Client: The target is sporulation protein YabP from Oscillospiraceae: MEEEKRHFITMENREKLTITEVEDVESFDEEKVVVYTSMGTMTVIGSEFRIHKLNVEDGQLVIEGEIDEIKYSQTRETSNQGGFFSRLFQ

The starting nanobody, numbered sequentially, is: QVQLQESGGGLVQPGGSLRLSCAASGLGFVILAMGWFRQAPGKEREFVAMIRFIRSRTDYADSVKGRFTISRDNGKNTVYLQMDSLKPEDTAVYYCAAPYVAIGTPVKDGILASWGQGTQVTVSS

In silico complex, binder last:
């Protein structure tokens, strides 16, 4: 980490959510998105989710759909780091 | 769909080096990570190394730490596995794998995955 970065979320009409400082994507389906961010694990609940944009160079994720709930959980140094890729061993 | 093309396998003597390449292609997808697994005859496939494209974070199996290095071609969907100090127990078919997501369409099955066809690495005196 060379510099201090800030995590933002911006939501438009509960239909478009922009998330910054995304560190990994844990899971993504039509009703639930779970991502790791610099400020913790973020869970988004809703319907008809799709990815509008994911910029892996700056960690920006933009999702579209109907957004019902946004929840943060504290990040822990657990075996869940690495997200989906780690699950390929199951 | 994301398609993966592997190259760089071969026969090498113990202590030698090889460099594997994996190039991903496809439109309408974003690759989250790329990595390598290997499978020796009669054994289960095992994790070797991976690089996450977000934050370029790497992880290695204990058996290859210090000998193998995974890297990504800057801003591209190509990764390399530099294998140094090779041992006979590194003999296996090496597979590239990539989890990815689709852009712009509703996601029914979440994160998708692609696998390469495999490239043989043989370490023999």
């Amino acid at each position: 980490m060379e510099e201090e970065k800030r995590h933002f979320i911006t939501m438009e009409n509960r239909e478009k959510l922009t998330i910054t400082e995304v560190e990994d994507v844990e899971s993504f389906d039509e009703e639930k998105v779970v991502v790791y961010t610099s400020m913790g694990t973020m869970t988004v609940i809703g319907s008809e989710f799709r990815i509008h944009k994911l910029n892996v160079e700056d960690g920006q994720l933009v999702i579209e759909g109907e957004i019902d709930e946004i929840k943060y959980s504290q990040t822990r140094e657990t075996s869940n780091q690495g997200g989906f890729f780690s699950r390929l061993f199951q | 769909q994301v398609q993966l093309q592997e190259s760089g396998g071969g026969l090498v003597q113990p202590g030698g080096s090889l460099r594997l390449s994996c190039a991903a292609s496809g439109l309408g997808f974003v690759i989250l990570a790329m990595g390598w697994f290997r499978q020796a005859p009669g054994k289960e496939r095992e994790f070797v190394a991976m690089i996450r494209f977000i934050r370029s974070r790497t992880d290695y199996a204990d058996s290859v730490k210090g000998r193998f290095t995974i890297s990504r071609d800057n801003g591209k969907n190509t990764v390399y596995l530099q294998m140094d100090s090779l041992k006979p127990e590194d003999t296996a078919v090496y597979y590239c794998a990539a989890p990815y997501v689709a852009i712009g369409t509703p996601v029914k099955d979440g994160i998708l995955a692609s696998w390469g066809q495999g490239t043989q690495v043989t370490v023999s005196s």

Consultant: However plausible they seem, all the structures and binding effects here are computed, not measured.

Client: Is binding preserved, improved or reduced following A to L at position 98 and G to D at position 104, both in CDR3?

Consultant: Reduced, in the prediction. L98 only grazes target F85. D104 keeps glycine's backbone hydrogen bond with target I51 and adds a bond to H52, but lies near the like-charged E64. Binder R72 also loses its salt bridge with target E57. The starting design remains the parent.

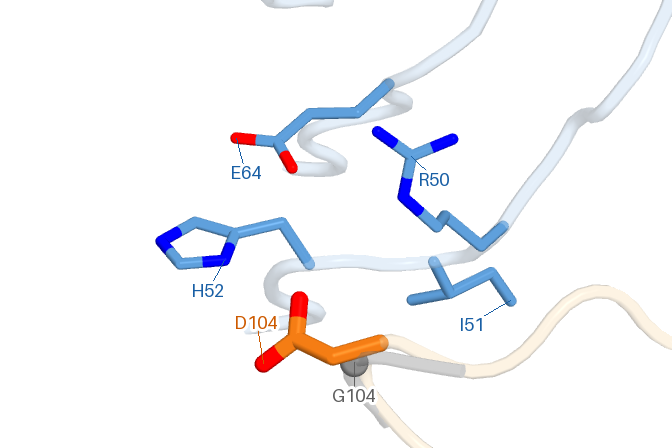
G to D at position 104 near target I51, H52 and E64, with the old side chain gray, the new orange and target residues blue. In every panel, a dashed line is a polar contact in that particular model; the text goes by what most predictions agree on, which may be fewer bonds.

Client: Indicate whether G to Y at position 104 with P to Y at position 106 raises, lowers or preserves binding.

Consultant: It lowers predicted binding. Y104 keeps the backbone bond with target I51 and leans on H52, while Y106 meets E48 where proline brushed F49 and R50. These added contacts don't explain the decline.

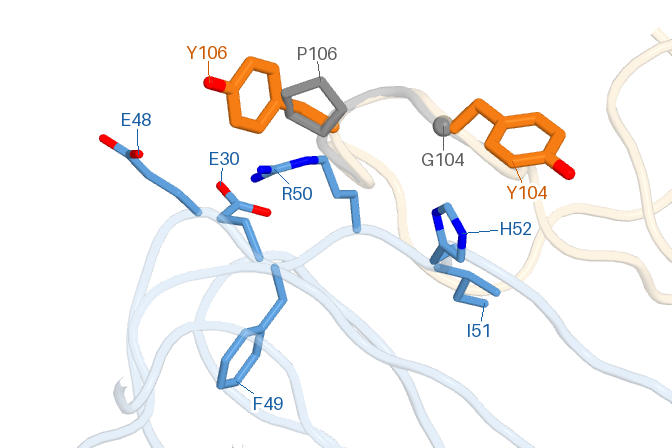
G to Y at position 104 and P to Y at position 106, with target E48, I51 and H52.

Client: Is the candidate worse than the parent with M to L at position 50 and I to P at position 54 in CDR2, plus A to N at position 97 in CDR3?

Consultant: Yes, it is predicted to bind worse, and in a shifted pose. Binder positions 50 and 97 move from target F85 to F89. P54 keeps target V22 and V56 but trades E23 for L54 and G59. Proline may constrain the loop, though no substitution is isolated.

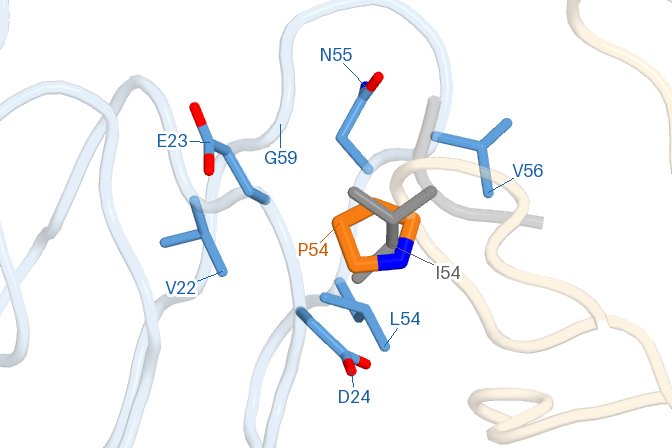
I to P at position 54, with target V22, E23, L54 and V56.

Client: Does binding get worse or better with G to Q at position 35 in CDR1 and A to V at position 113 in CDR3?

Consultant: Most likely neither, by the prediction. Q35 rests against target F89 where glycine skimmed F85, and V113 exchanges F84 for L88 and F89. Both stay on the target's hydrophobic helix, apparently swapping comparable contacts. The parent stays.

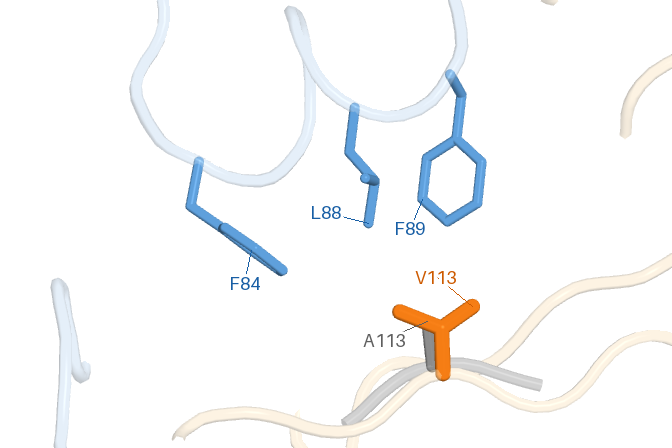
A to V at position 113, with target F84, L88 and F89.

Client: Does A to P at position 33 in CDR1, with P to A at position 106, improve affinity?

Consultant: No, predicted affinity drops sharply, and no reliable pose emerges. The old residues made only light contact, A33 with target F85 and P106 with F49 and R50. Proline restricts the backbone and cannot donate a hydrogen bond, so altered loop shape is a possible cause.

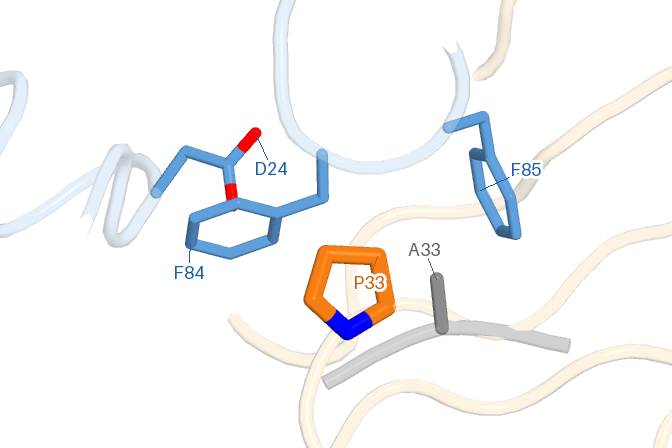
A to P at position 33, with target D24, F84 and F85.

Client: Is binding preserved, improved or reduced following I to M at position 31 in CDR1 and I to L at position 111 in CDR3?

Consultant: Reduced, as modelled. M31 gives up a faint contact with target V56. L111 keeps target F84 but exchanges V25 for S27, and binder R72 loses its salt bridge. Isoleucine's branching may fit better beside the hydrophobic V25, though either substitution could be responsible.

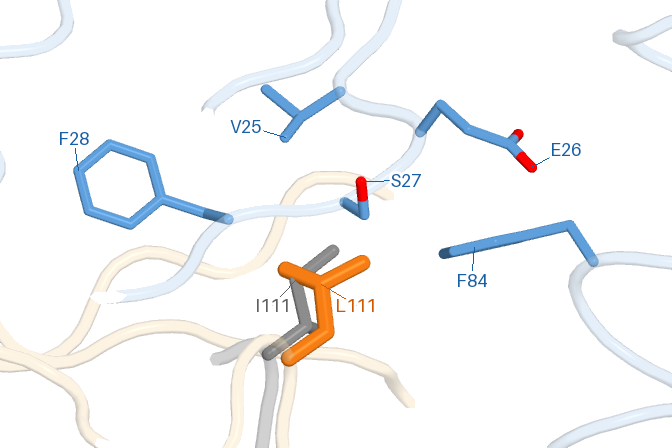
I to L at position 111, with target V25, S27 and F84.

Client: What do L to F at position 32 and A to W at position 33, both in CDR1, do to binding?

Consultant: They lower predicted binding. F32 extends from target V25 to I51 and L54, and W33 covers F84, F85 and L88. However, binder P99 loses target F85 and binder I103 loses I51, suggesting that the large rings displace CDR3 from surfaces it already uses.

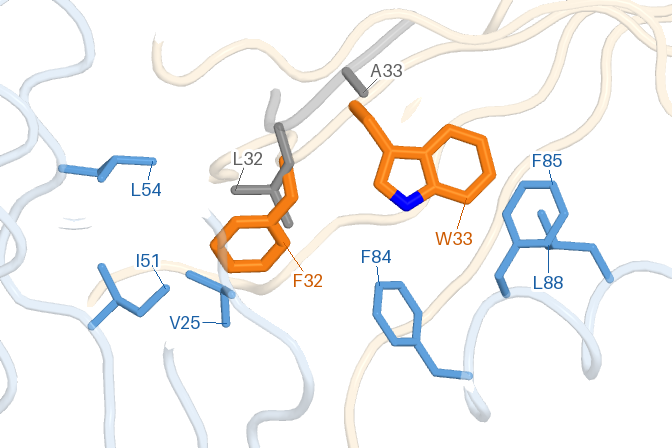
L to F at position 32 and A to W at position 33, with target V25, I51, F84 and F85.

Client: Is the candidate worse than the parent after I to D at position 54 and A to M at position 102 in CDR3?

Consultant: Yes, far worse in the prediction, with no dependable pose. Binder I54 lies against target V22, E23 and V56, a hydrophobic and acidic setting that should disfavor aspartate. A102 only skims target I51, but methionine's share of the loss is unknown.

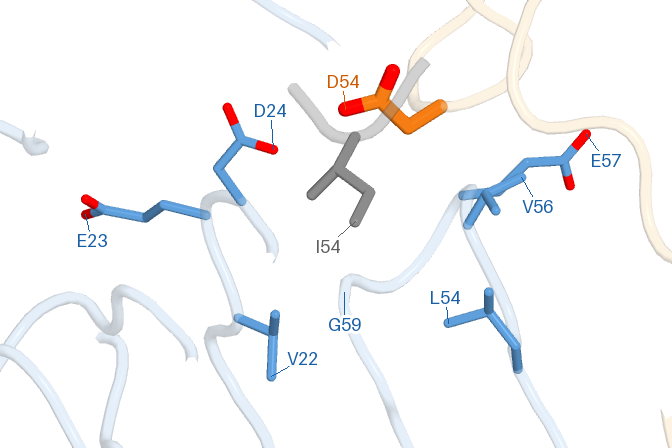
I to D at position 54, with target V22, E23 and V56.

Client: Does binding get worse or better with A to L at position 98 and P to R at position 99 in CDR3?

Consultant: Better, the prediction says, and this becomes the parent. Proline lay against target F84 and F85. R99 lies along F84 and L88 and hydrogen-bonds to the backbone of V25 and E26, while binder R57 gains a bond to target E23. L98 touches the helix only lightly, so arginine's reach from helix to strand is the likelier explanation, though unproven.

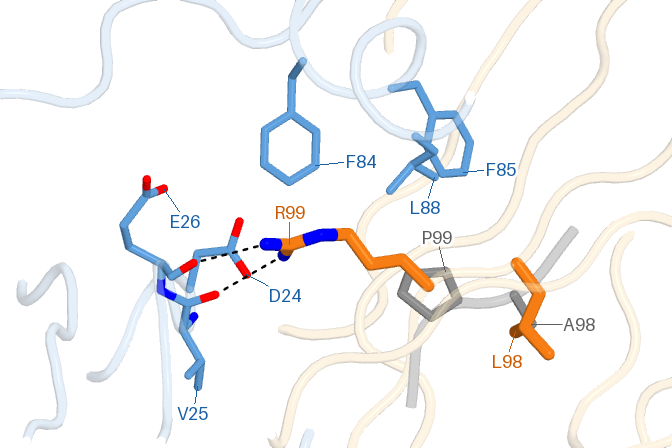
P to R at position 99 and A to L at position 98, with target V25, E26, F84 and L88.

Client: Does affinity improve with R to S at position 57 in CDR2, plus V to S at position 107 and A to D at position 113 in CDR3?

Consultant: No, computed affinity drops. S57 loses arginine's bond to target E23, and D113 largely withdraws from L88, a poor partner for a charge. S107 keeps the backbone bond with target E30 and adds contacts with F28, D29 and F49, apparently without compensating.

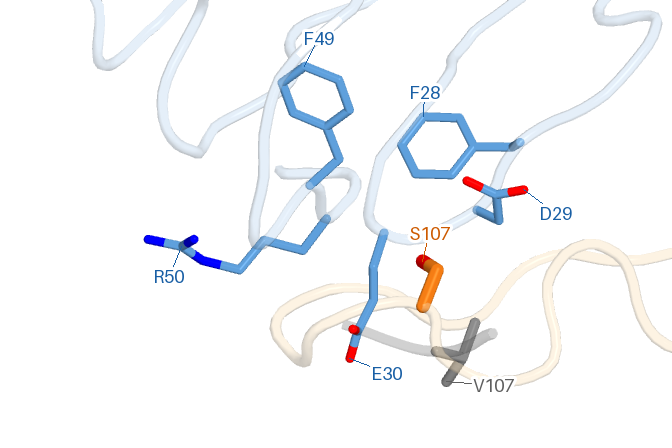
V to S at position 107, with target F28, D29, E30 and F49.

Client: Is binding preserved, improved or reduced following R to K at position 52 and R to Y at position 57, both in CDR2?

Consultant: Preserved, as modelled, so the parent stays. K52 keeps the salt bridge with target E77 and adds another with D24, while Y57 lets go of E23. Either R57 is dispensable or lysine's gain offsets its loss.

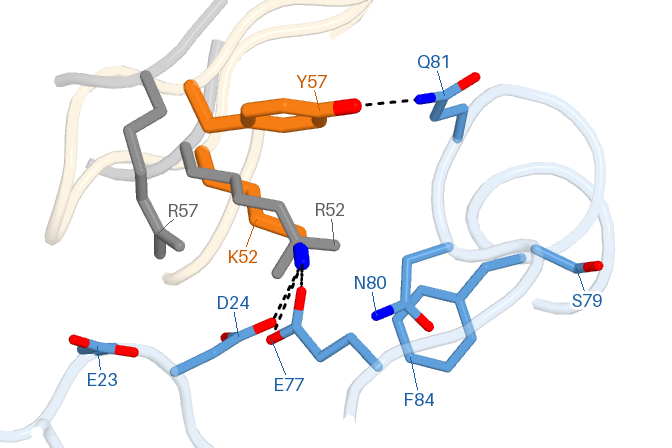
R to K at position 52 and R to Y at position 57, with target E23, D24 and E77.

Client: Indicate whether A to L at position 102 with P to I at position 106 raises, lowers or preserves binding.

Consultant: It raises predicted binding, and both substitutions carry forward. L102 still just brushes target I51, and I106 rests on E48 and R50 as proline did, so local contacts don't explain the gain. Elsewhere, binder A33 and M50 gain contact with target F89, perhaps reflecting a better seating of the helix.

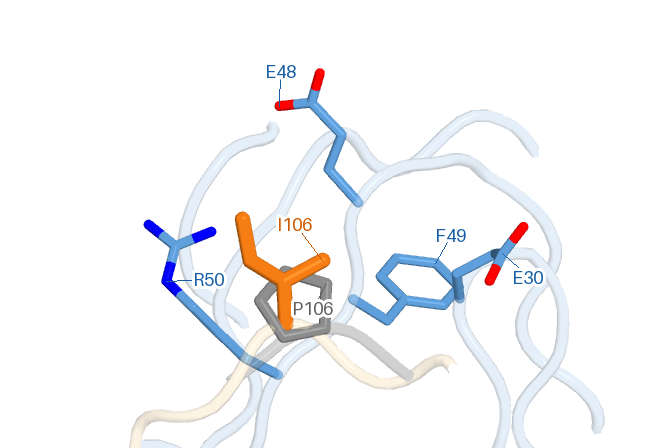
P to I at position 106, with target E48 and R50.

Client: Is the candidate worse than the parent after G to W at position 110 and I to L at position 111 in CDR3?

Consultant: Yes, predicted binding is far worse. W110 presses against target F28 and D29 where glycine hardly touched F28, but L111 loses isoleucine's hold on V25, S27 and F28. Tryptophan may push the loop off this strand, although leucine at 111 also appeared in an earlier, weaker candidate.

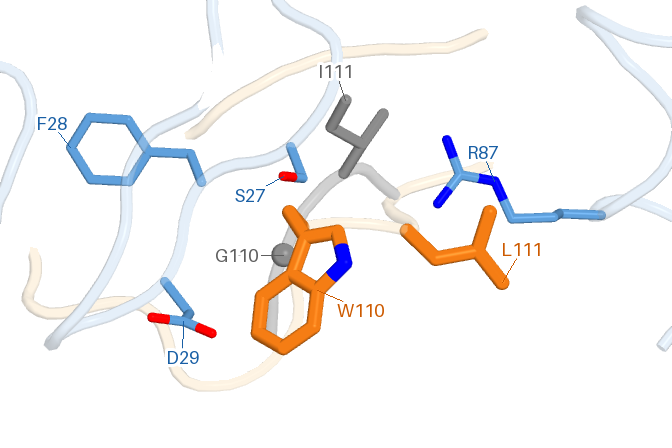
G to W at position 110 and I to L at position 111, near target S27, F28 and D29, with the old binder laid onto the new pose.

Client: Does binding get worse or better with F to K at position 53 in CDR2 and G to E at position 104?

Consultant: Much worse, in the prediction. K53 still meets target V56, but offers it a charged chain instead of a hydrophobic ring. E104 keeps the backbone bond with target I51 and bonds to H52, while binder I103 loses I51. Either substitution could account for the fall.

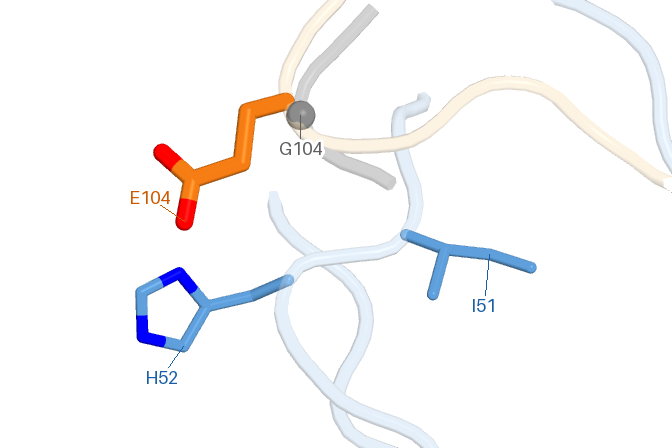
G to E at position 104, with target I51 and H52.

Client: Do L to M at position 98 and R to F at position 99 improve affinity?

Consultant: No, expected affinity drops. M98 loses a faint contact with target F89. F99 sits against F84, F85 and L88 but cannot make arginine's hydrogen bonds to the backbone of V25, E26 and L88. Hydrophobic contact alone seems insufficient here.

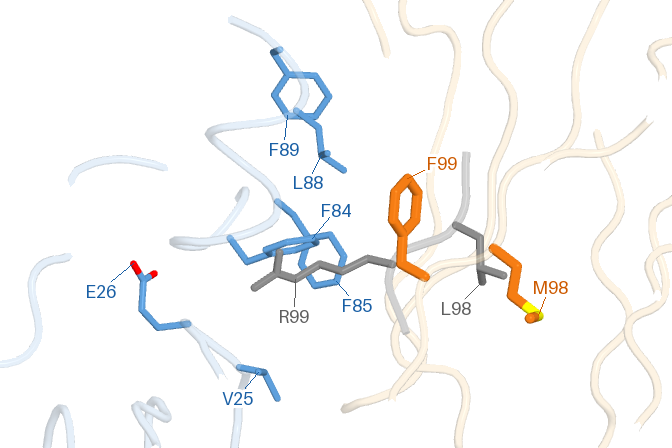
R to F at position 99 and L to M at position 98, with target V25, E26, F84 and L88.

Client: Is binding preserved, improved or reduced following I to V at position 31 and R to K at position 55 in CDR2?

Consultant: Preserved, by the prediction, and neither is kept. V31 grazes target V56 as isoleucine did. K55 moves the salt bridge from target E21 to E23, suggesting that either positive side chain suits this acidic stretch.

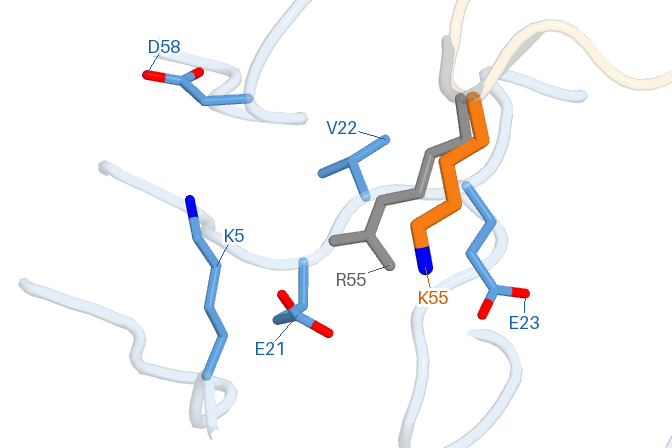
R to K at position 55, with target E21 and E23.

Client: What happens to binding with R to D at position 52, R to A at position 99 and I to V at position 103 in CDR3?

Consultant: Predicted binding falls steeply. D52 loses the salt bridge with target D24 and brings negative charge to an acidic patch. A99 touches target F85 but forfeits arginine's hydrogen bonds. V103 still contacts target I51, so the lost arginines are the likelier causes.

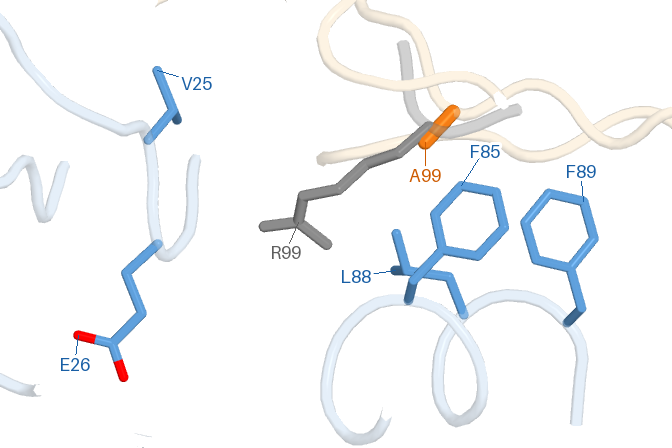
R to A at position 99, with target V25, E26, F85 and L88.

Client: Is the candidate worse than the parent after A to G at position 33, G to D at position 104 and V to I at position 107?

Consultant: No, it is predicted to bind better, and all three are kept. G33 leaves target F89 and skims F84 and F85, perhaps making room for binder M50 and R52, which gain F84. I107 loses the backbone bond with target E30, retaining light contact. D104 again bonds to target I51 and H52 near E64. It also appeared in a weaker candidate, so its own contribution is uncertain.

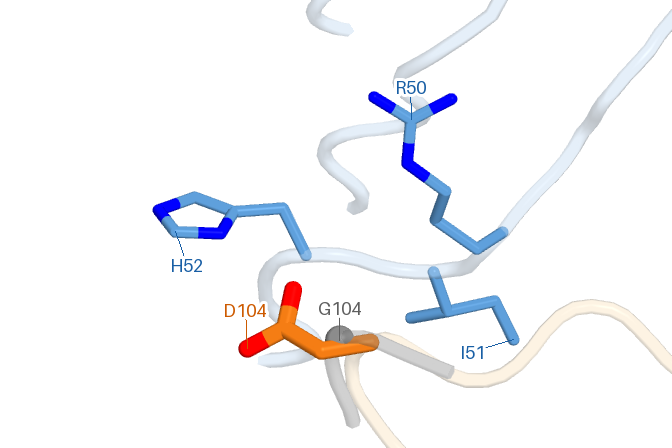
G to D at position 104, with target R50, I51 and H52.

Client: Which design is best overall?

Consultant: This latest one, predicted to bind far better than the start: QVQLQESGGGLVQPGGSLRLSCAASGLGFVILGMGWFRQAPGKEREFVAMIRFIRSRTDYADSVKGRFTISRDNGKNTVYLQMDSLKPEDTAVYYCALRYVLIDTIIKDGILASWGQGTQVTVSS

It carries G33, L98, R99, L102, D104, I106 and I107.

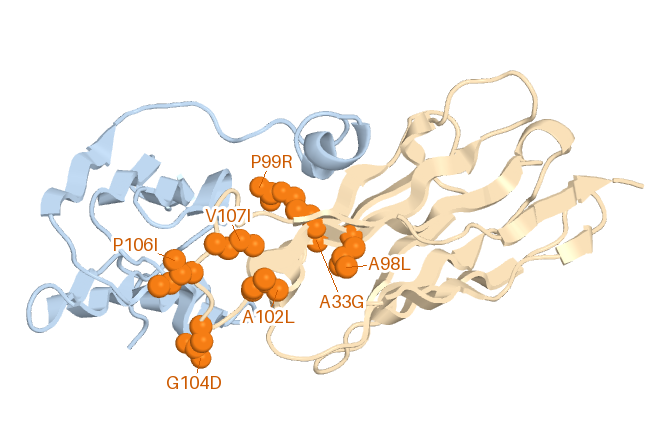
The whole final complex, with the target pale blue, the binder pale orange and side chains differing from the start as orange spheres.

Client: What does this target want from a binder?

Consultant: The predictions favor hydrophobic cover for the target's helix at F84, F85, L88 and F89, supplied by binder F37, M50, A113 and W115. They favor arginine at binder position 99, linking that helix to target D24 and V25, and arginine or lysine at 52 and 55, facing target D24 and E23.

They also favor hydrophobic F53 and I54 against target V56, I111 against V25 and F28, and V101 and I103 against I51, whose backbone pairs with binder position 104. Binder positions 33 and 110 appear best kept small.

Since the substitutions come in groups, the warnings are inferences: avoid negative charge at binder positions 52, 54 and 113, proline at 33 and 54, leucine at 111, and large rings that add contacts at their neighbors' expense.